# Supplementary Note: Substitutions in an Antibody Fv Directed at a DUF4156 Domain-Containing Protein

## The target and the starting interface

The target was a DUF4156 domain-containing protein from a Candidatus Rokubacteria bacterium, and the binder was an antibody Fv made of a heavy (H:) and a light (L:) variable domain. Structures and effects on binding alike were computed with a structural model; they are likely, but none has been verified by experiment.

Target sequence: MTRRREAITRAATIAVLLATLATGCSEPRWTLWELRGTDATKKQSGLERQFCETLREQAERNEREVVELFARIDRQVVAAGGRPEPMTRVPITYRCRRDGERLSAQAK

Starting design: VH: EVQLVESGGGLVQPGRSLRLSCAASGFNFSDNYMHWVRQAPGKGLEWVSGIDSYGYRIGYADSVKGRFTISRDNAKNSLYLQMNSLRAEDTALYYCAKADSDPDNIFSGMDVWGQGTMVTVSS VL: DIQMTQSPSSVSASVGDRVTITCRATQGISTALAWYQQKPGKAPKLLIYAASNLQSGVPSRFSGSGSGTDFTLTISSLQPEDFATYYCQQTLQFPRTFGGGTKVEIK

Backbone model:
Amino acid sequence: MTRRREAITRAATIAVLLATLATGCSEPRWTLWELRGTDATKKQSGLERQFCETLREQAERNEREVVELFARIDRQVVAAGGRPEPMTRVPITYRCRRDGERLSAQAK
Amino acid sequence: EVQLVESGGGLVQPGRSLRLSCAASGFNFSDNYMHWVRQAPGKGLEWVSGIDSYGYRIGYADSVKGRFTISRDNAKNSLYLQMNSLRAEDTALYYCAKADSDPDNIFSGMDVWGQGTMVTVSS
Amino acid sequence: DIQMTQSPSSVSASVGDRVTITCRATQGISTALAWYQQKPGKAPKLLIYAASNLQSGVPSRFSGSGSGTDFTLTISSLQPEDFATYYCQQTLQFPRTFGGGTKVEIK
Repeated sequence: MTRRREAITRAATIAVLLATLATGCSEPRWTLWELRGTDATKKQSGLERQFCETLREQAERNEREVVELFARIDRQVVAAGGRPEPMTRVPITYRCRRDGERLSAQAK
Repeated sequence: EVQLVESGGGLVQPGRSLRLSCAASGFNFSDNYMHWVRQAPGKGLEWVSGIDSYGYRIGYADSVKGRFTISRDNAKNSLYLQMNSLRAEDTALYYCAKADSDPDNIFSGMDVWGQGTMVTVSS
Repeated sequence: DIQMTQSPSSVSASVGDRVTITCRATQGISTALAWYQQKPGKAPKLLIYAASNLQSGVPSRFSGSGSGTDFTLTISSLQPEDFATYYCQQTLQFPRTFGGGTKVEIK
């Protein structure tokens, strides 16, 4: 956790500094969105595009790991002759969009 | 140190609503399945509802489907049961209980229980 | 849904007796079965999980056995504090149904 947090912090700092120096007032900034079915929530705004994509990829990797945890549980339930509980919520997905771009009517 | 404390029970008329809460302490709430189990006066245990660690999978007993909603707030270490359209047969002591959600122990039992909160549904 | 049938519904016994309680599932549940003890006015207490694993702090006179559909809780030498109601529960899938209970009473 500490090593992962440190790496993310350094990358974010570098990307913000470079974007600030390179663009002044005209370079578009990006927002990372978290999507849960029809609900969309801003996670972080004002990002350099490539850094937003890096955060999106990390978040989607973390979600795949959680889904695989429950898939392992489901396989054991099935092997024991049981019926796994169905997913009652869709998995989380993430998207990067330009700041101010409309994404959903139910943003959180 | 490990505790579950239920609250929100009371006397209500049929057709009304109640919201139960369960406050957890002394363990990592986010690593546990959470359950509501009820016991009518003089009767046995009945599983009511369960929710996994992240709220992706939720189940209900047939007797409460469509009327009760389980939810959790992992930031507040809290479990909830919204009970709508209450009936006389919902009268019971409602327990909150936890079970490990470890894939290496998928057959875990409910190892910690609260003391329950009483719900009485009567005209 | 999986139903659990517990027998007997009650047993009258003396201190020192061996007590056996059975639980039957309507389908195979492997070892996904828990046993609970409940005393009047108290919350249930987990005794056995996964059919045969003794929960921490539970005396060794309690044991569980079985797999598939047929399960047994045994108290090898009944003590005064063991007079209570006992429940089995399948822990394989939702709904996690309980048996009807067995009340162990003083003879």

Residues are numbered sequentially along each chain. Those with a prefix belong to the binder, and those without one belong to the target.

The starting design sat on helical residues between E63 and A80 and on the loop that follows, from G81 to I92. CDR-H2 covered F70 and reached the loop, where H:Y56 bonded with E63 and T88, and H:R57 paired with D74. CDR-H3 lay along L69, R72, I73, Q76, V77 and A80. The light chain held the start of the loop, mostly around G81, G82 and R83. This design was the first parent, the reference for each variant until another replaced it.

## CDR-H2 over F70 and the E85–T88 loop

The first variant carried H:Y33F in CDR-H1 with H:Y54L and H:I58T in CDR-H2. In the parent, H:Y54 lay against V66 and F70, while H:Y33 made only slight contact with F70 and I73, and H:I58 with T88. With these three substitutions, the binder was predicted to bind the target just as before, and the parent was retained. H:L54 still covered V66 and F70, H:F33 lost its slight contact, and H:T58 grazed E85 instead of T88. Leucine was probably greasy enough to stand in for tyrosine on this nonpolar patch.

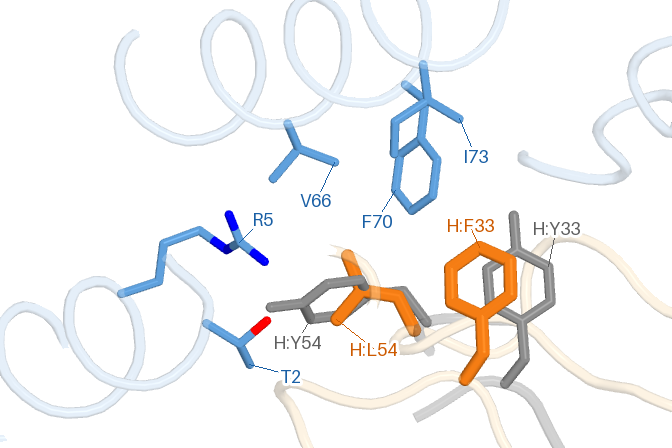
Close-up of H:Y54L and H:Y33F near V66, F70 and I73, with the old side chains in gray, the new ones in orange and the target's residues in blue. Dashes in these pictures mark polar contacts in a single prediction; the text follows the consensus of the predictions, so the two can differ.

The next variant combined H:R57M and H:I58L, neighbors in CDR-H2. H:R57 lay against F70, E85 and M87, formed a salt bridge with D74, and bonded through its side chain to the backbone of E85; H:I58 only grazed T88. What this variant was predicted to do to binding, relative to the parent, was reduce it, and by a large margin. The parent stayed. The model gave no dependable placement, so the new contacts could not be read. A likely factor is that methionine has no charge to offer D74.

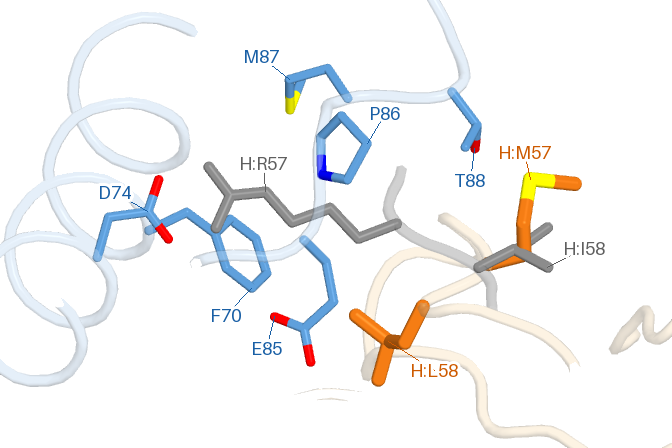
Close-up of H:R57M and H:I58L, laid onto the parent's pose, near F70, D74, E85, M87 and T88.

A third variant joined H:S30D in CDR-H1, H:D52S in CDR-H2 and H:N105G in CDR-H3. Only H:D52 had a firm contact in the parent, against F70. The predicted outcome of the three together was a loss of binding to the target, and the parent was kept. The modelled pose was too uncertain to show what the new residues touched, and this variant alone could not say which substitution was responsible.

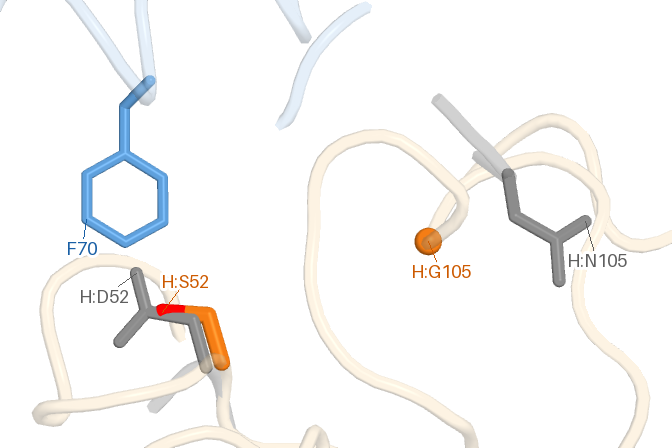
Close-up of H:D52S and H:N105G, laid onto the parent's pose, near F70.

## The heavy-chain periphery at H:30 and H:104

H:S30D was then made alone. H:S30 had no steady contact with the target in the parent. With H:S30D, the binder was predicted to bind the target just as before, so the parent did not change. H:D30 also found no steady partner, although the backbone of nearby H:G55 now bonded with T88. Because this substitution was neutral by itself, the loss in the preceding variant more likely came from H:D52S, H:N105G or the two combined.

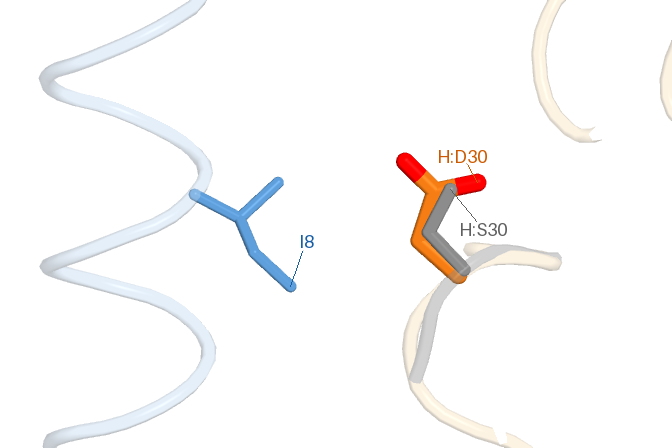
Close-up of H:S30D, with the old binder laid onto the new pose, near I8.

H:D104E lengthened an acidic side chain in CDR-H3 that had no steady contact in the parent. What the H:D104E variant was predicted to do to binding, relative to the parent, was essentially nothing, and the parent remained in place. H:E104 had no steady contact either, which fits the flat result.

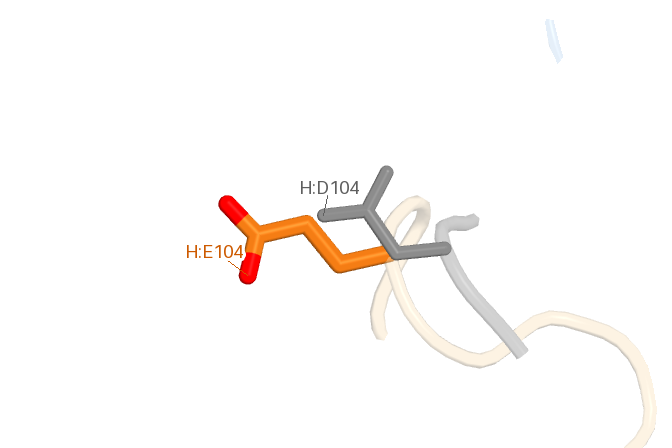
Close-up of H:D104E, with no target residue close enough to be drawn.

## Position H:57, facing D74 and E85

H:R57W came next, paired with L:I29V in CDR-L1. H:R57 still had its salt bridge with D74 and its contacts with F70, E85 and M87, whereas L:I29 only brushed A80. The predicted outcome of this pair was a large loss of binding to the target, and the parent was not replaced. No trustworthy arrangement emerged from the model. Tryptophan is large and aromatic but uncharged, so it probably could not replace arginine beside D74.

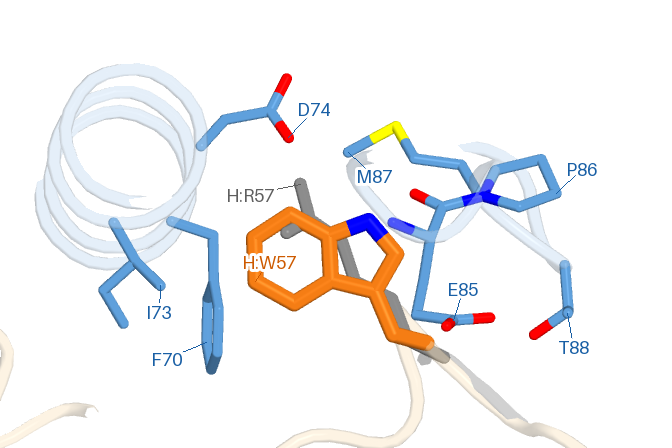
Close-up of H:R57W near F70, D74, E85, M87 and T88.

Another variant placed phenylalanine at the same position, H:R57F, together with L:F94D in CDR-L3. In the parent, L:F94 lay against E85 and its backbone bonded with R83. With both substitutions, the binder was predicted to bind the target far less avidly, and the parent was again retained. The contacts were left unresolved. Charge offers a plausible reason: phenylalanine gave D74 no positive partner, and L:D94 would have brought a negative charge towards E85.

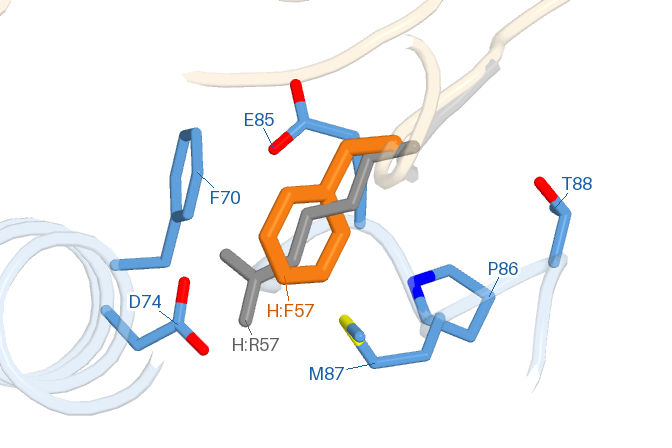
Close-up of H:R57F, laid onto the parent's pose, near F70, D74, E85, M87 and T88.

H:R57K followed, with H:D104E in CDR-H3 and L:S52D in CDR-L2. H:R57 had the contacts already described; H:D104 and L:S52 had no steady ones. What this variant was predicted to do to binding, relative to the parent, was improve it, and it became the new parent. H:K57 kept the salt bridge with D74, the bond to the backbone of E85 and the packing against F70, E85 and M87. H:E104 now lightly touched R72, while L:D52 stayed clear of the target. Lysine preserved the positive charge, but the contacts do not explain why binding should improve, and the gain cannot be assigned to one substitution.

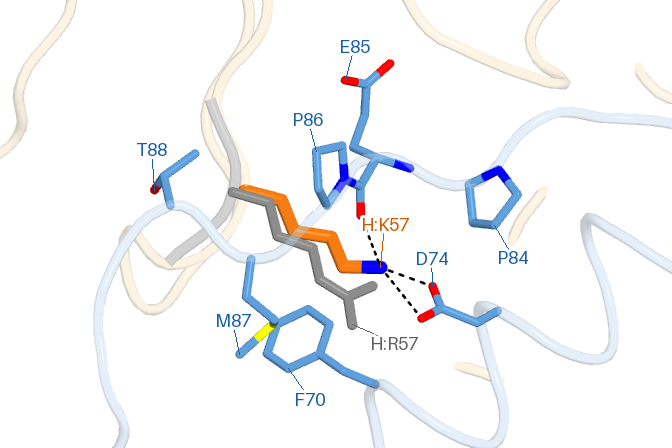
Close-up of H:R57K near F70, D74, E85, M87 and T88.

## The tip of CDR-H2, near V66, F70 and R89

On this new parent, one variant combined H:Y54E, H:E104Q and L:L92D. H:Y54 covered V66 and F70 and its backbone bonded with R89; H:E104 had its light touch on R72; L:L92, in CDR-L3, lay against V77 and G82. The predicted outcome of the three was a large loss of binding to the target, and the parent was kept. The model did not resolve the new contacts with any confidence. Two of the substitutions set a negative charge against nonpolar target residues, which probably counted against them.

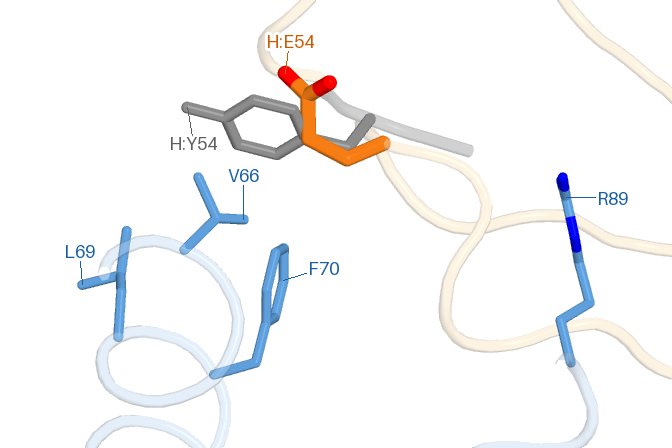
Close-up of H:Y54E near V66, L69, F70 and R89.

H:N28S in CDR-H1 and H:G55S in CDR-H2 were then introduced together. H:N28 had no steady contact, and H:G55 only grazed T88. With H:N28S and H:G55S, the binder was predicted to bind the target more avidly, and this variant became the parent. H:S28 remained free of the target, the backbone of H:S55 bonded with R89, and H:Y56 gained packing against P91. These small shifts around CDR-H2 may have helped, but the two substitutions were not separated here.

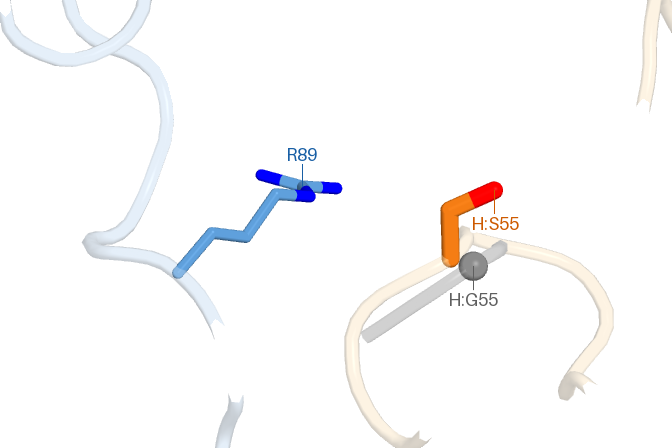
Close-up of H:G55S near R89.

## CDR-H3 at position H:101

H:S101L replaced a small polar residue in CDR-H3 that had made no steady contact. What the H:S101L variant was predicted to do to binding, relative to the parent, was improve it, and it was carried forward as the new parent. H:L101 now lay against F70, and H:P103 packed against R72. The likely reason is simple: leucine added a nonpolar side chain beside an aromatic one.

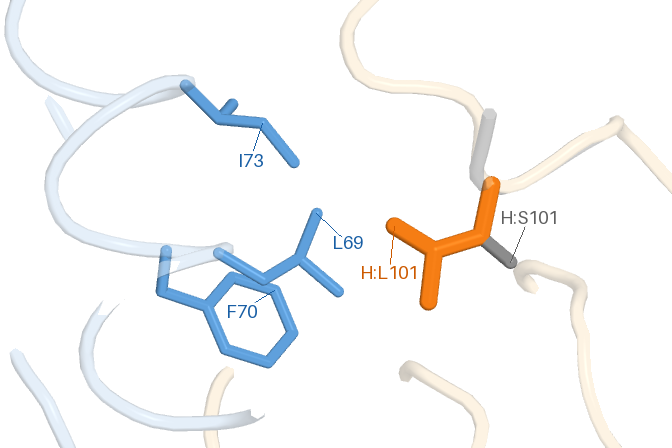
Close-up of H:S101L near L69, F70 and I73.

## CDR-H2 and CDR-H1 revisited

H:S55G restored glycine in CDR-H2, where the backbone of H:S55 bonded with T88. The predicted outcome of H:S55G was no real change in binding to the target, and the parent, with serine, was retained. H:G55 made the same backbone bond, which either residue can offer. The serine side chain therefore seemed to matter little in this setting.

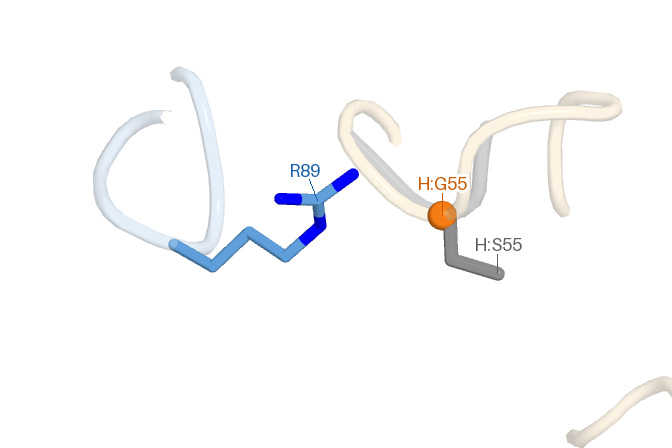
Close-up of H:S55G near R89.

The next variant carried H:Y54K and H:I58L in CDR-H2 and L:S30D in CDR-L1. H:Y54 packed against V66 and F70 and bonded through its backbone with R89; H:I58 grazed E85 and T88; L:S30 lay against A80. With these substitutions, the binder was predicted to bind the target far less avidly, and the parent stayed. H:K54 formed a salt bridge with E63, bonded through its backbone with R36 and kept V66, but gave up F70. H:L58 and L:D30 touched the same residues as before. H:Y56 bonded to the backbone of I92 but lost its packing against V66 and R89, and H:S55 lost its bond with T88. The new charge pair probably did not repay the lost aromatic packing, though the three substitutions were not tested apart.

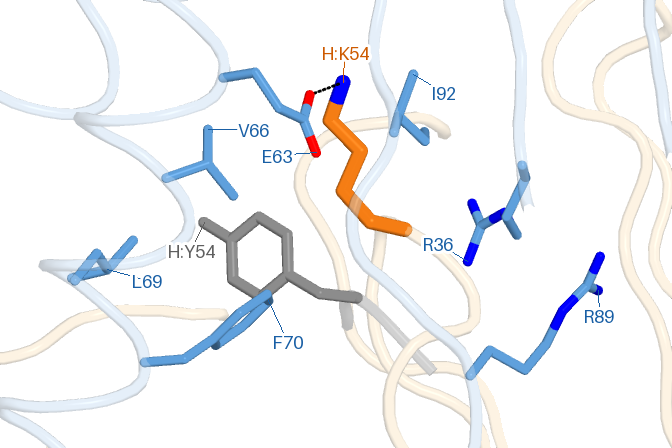
Close-up of H:Y54K near R36, E63, V66, F70 and R89.

H:S30D returned on the current parent, now with H:S108G in CDR-H3. Neither serine had a steady contact. What this variant was predicted to do to binding, relative to the parent, was essentially nothing, so the parent was unchanged. H:D30 only skimmed R5 and H:G108 touched nothing steadily. Opposite charges were probably too loosely engaged at H:30 to matter.

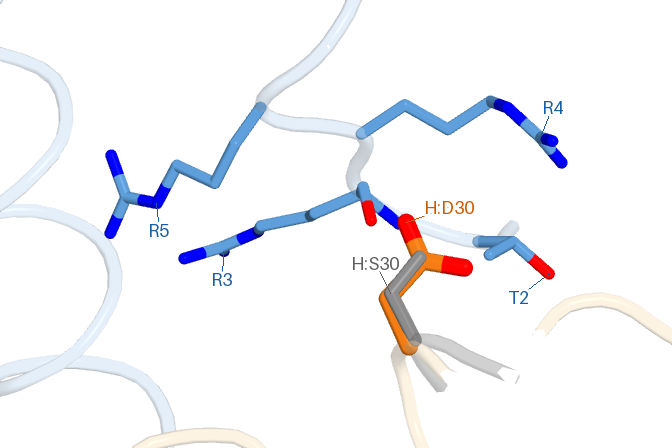
Close-up of H:S30D near T2, R3, R4 and R5.

## CDR-H3 along the helical face, and the far end of CDR-H2

H:L101F and H:I106V in CDR-H3 were combined with L:Q93E in CDR-L3. H:L101 packed against F70, H:I106 against I73, Q76 and V77, and L:Q93 against R83, whose backbone it also bonded. The predicted outcome of the three was a loss of binding to the target, and the parent was kept. H:F101 spread over L69, F70 and I73, and L:E93 added a salt bridge with R83, yet H:V106 retained only Q76. The shorter valine may have cost more than the other two returned, but no variant isolated it.

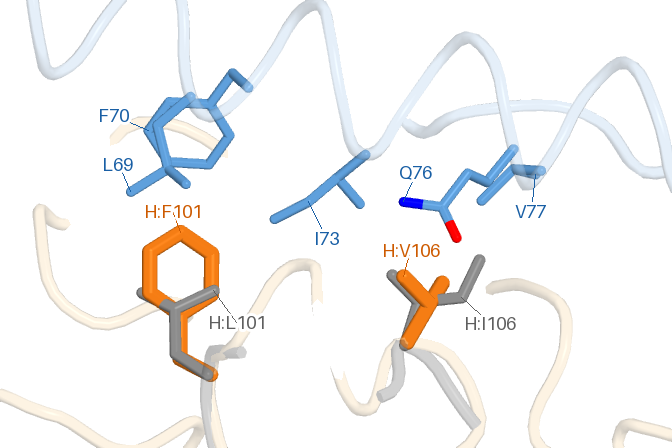
Close-up of H:L101F and H:I106V near L69, F70, I73, Q76 and V77.

H:Y56M and H:K57S changed adjacent CDR-H2 residues. H:Y56 had side-chain bonds with E63 and R89, backbone bonds with T88, and broad packing from V66 to R89; H:K57 held D74 and E85. With both substitutions, the binder was predicted to bind the target less avidly, and the parent was retained. H:M56 kept the backbone bonds and much of the packing but lost the side-chain bonds. H:S57 kept only packing against E85. The lost polar and charged contacts probably explain the drop, without showing which residue mattered more.

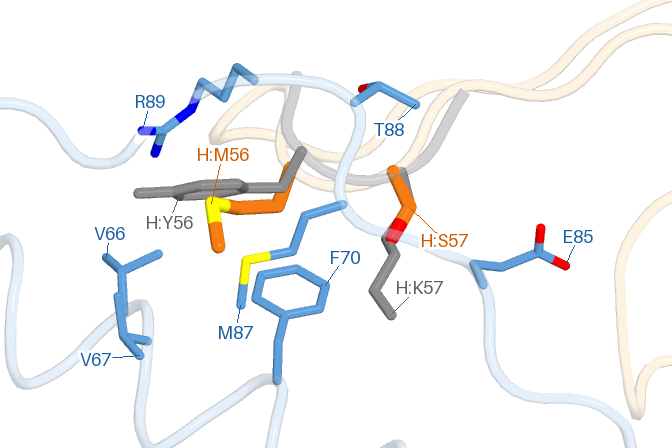
Close-up of H:Y56M and H:K57S near V66, F70, E85, M87, T88 and R89.

H:G59H placed a larger, polar side chain at the end of CDR-H2, where glycine had only grazed E85. What the H:G59H variant was predicted to do to binding, relative to the parent, was reduce it, and the parent stayed in place. H:H59 packed against E85 and formed a hydrogen bond with it, but H:Y56 lost its bond and packing with E63, and H:S55 its bond with T88. The added bulk may have disturbed its neighbors.

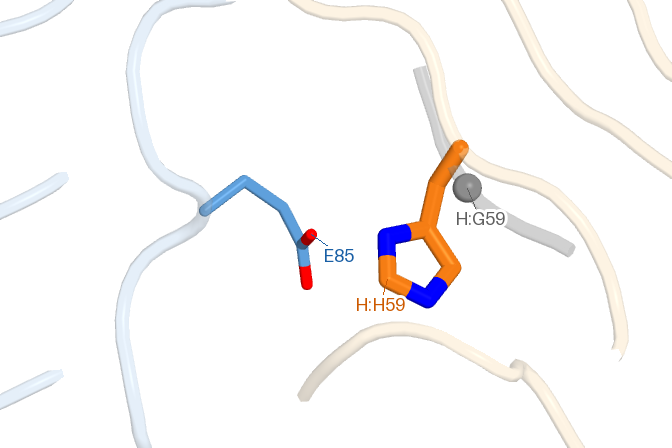
Close-up of H:G59H near E85.

## The final design

The overall best was the parent established by H:S101L. It also carried H:N28S, H:G55S, H:R57K, H:D104E and L:S52D, and was predicted to bind far better than the starting design. In its modelled interface, H:E104 formed a salt bridge with R72.

Final design: VH: EVQLVESGGGLVQPGRSLRLSCAASGFSFSDNYMHWVRQAPGKGLEWVSGIDSYSYKIGYADSVKGRFTISRDNAKNSLYLQMNSLRAEDTALYYCAKADLDPENIFSGMDVWGQGTMVTVSS VL: DIQMTQSPSSVSASVGDRVTITCRATQGISTALAWYQQKPGKAPKLLIYAADNLQSGVPSRFSGSGSGTDFTLTISSLQPEDFATYYCQQTLQFPRTFGGGTKVEIK

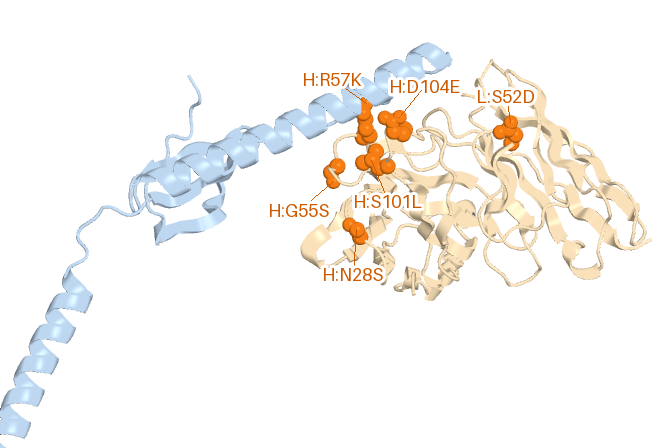
The whole final complex, with the target in pale blue, the binder in pale orange and the side chains that differ from the starting design as orange spheres.

## What this target wants from a binder

The predictions favor a CDR-H2 that joins nonpolar packing on F70 to polar and charged contacts with the loop. Position H:57 wants a long, positively charged side chain for D74 and E85. Lysine served in an improved variant, while methionine, tryptophan, phenylalanine and serine all appeared in weaker ones, always with companion substitutions.

At H:54, a nonpolar or aromatic side chain suits V66 and F70. Leucine was tolerated, whereas both charged replacements came with large predicted losses, again in company. At H:56, tyrosine combines packing with side-chain hydrogen bonds, and methionine could not supply the latter. Glycine is preferred to histidine at H:59, the clearest warning here because that substitution was tested alone.

In CDR-H3, leucine at H:101 is favored for its packing on F70. Phenylalanine there remains unresolved, since it was tried only alongside other changes. Isoleucine at H:106 fits I73, Q76 and V77, and trimming it is best avoided, with the same caution. Aspartate at H:30 changed little, and serine and glycine were interchangeable at H:55 in the later parent. In the light chain, the predictions give reason to keep L:L92 near V77 and L:F94 near E85, and to be wary of acidic replacements at either, although neither was tested alone.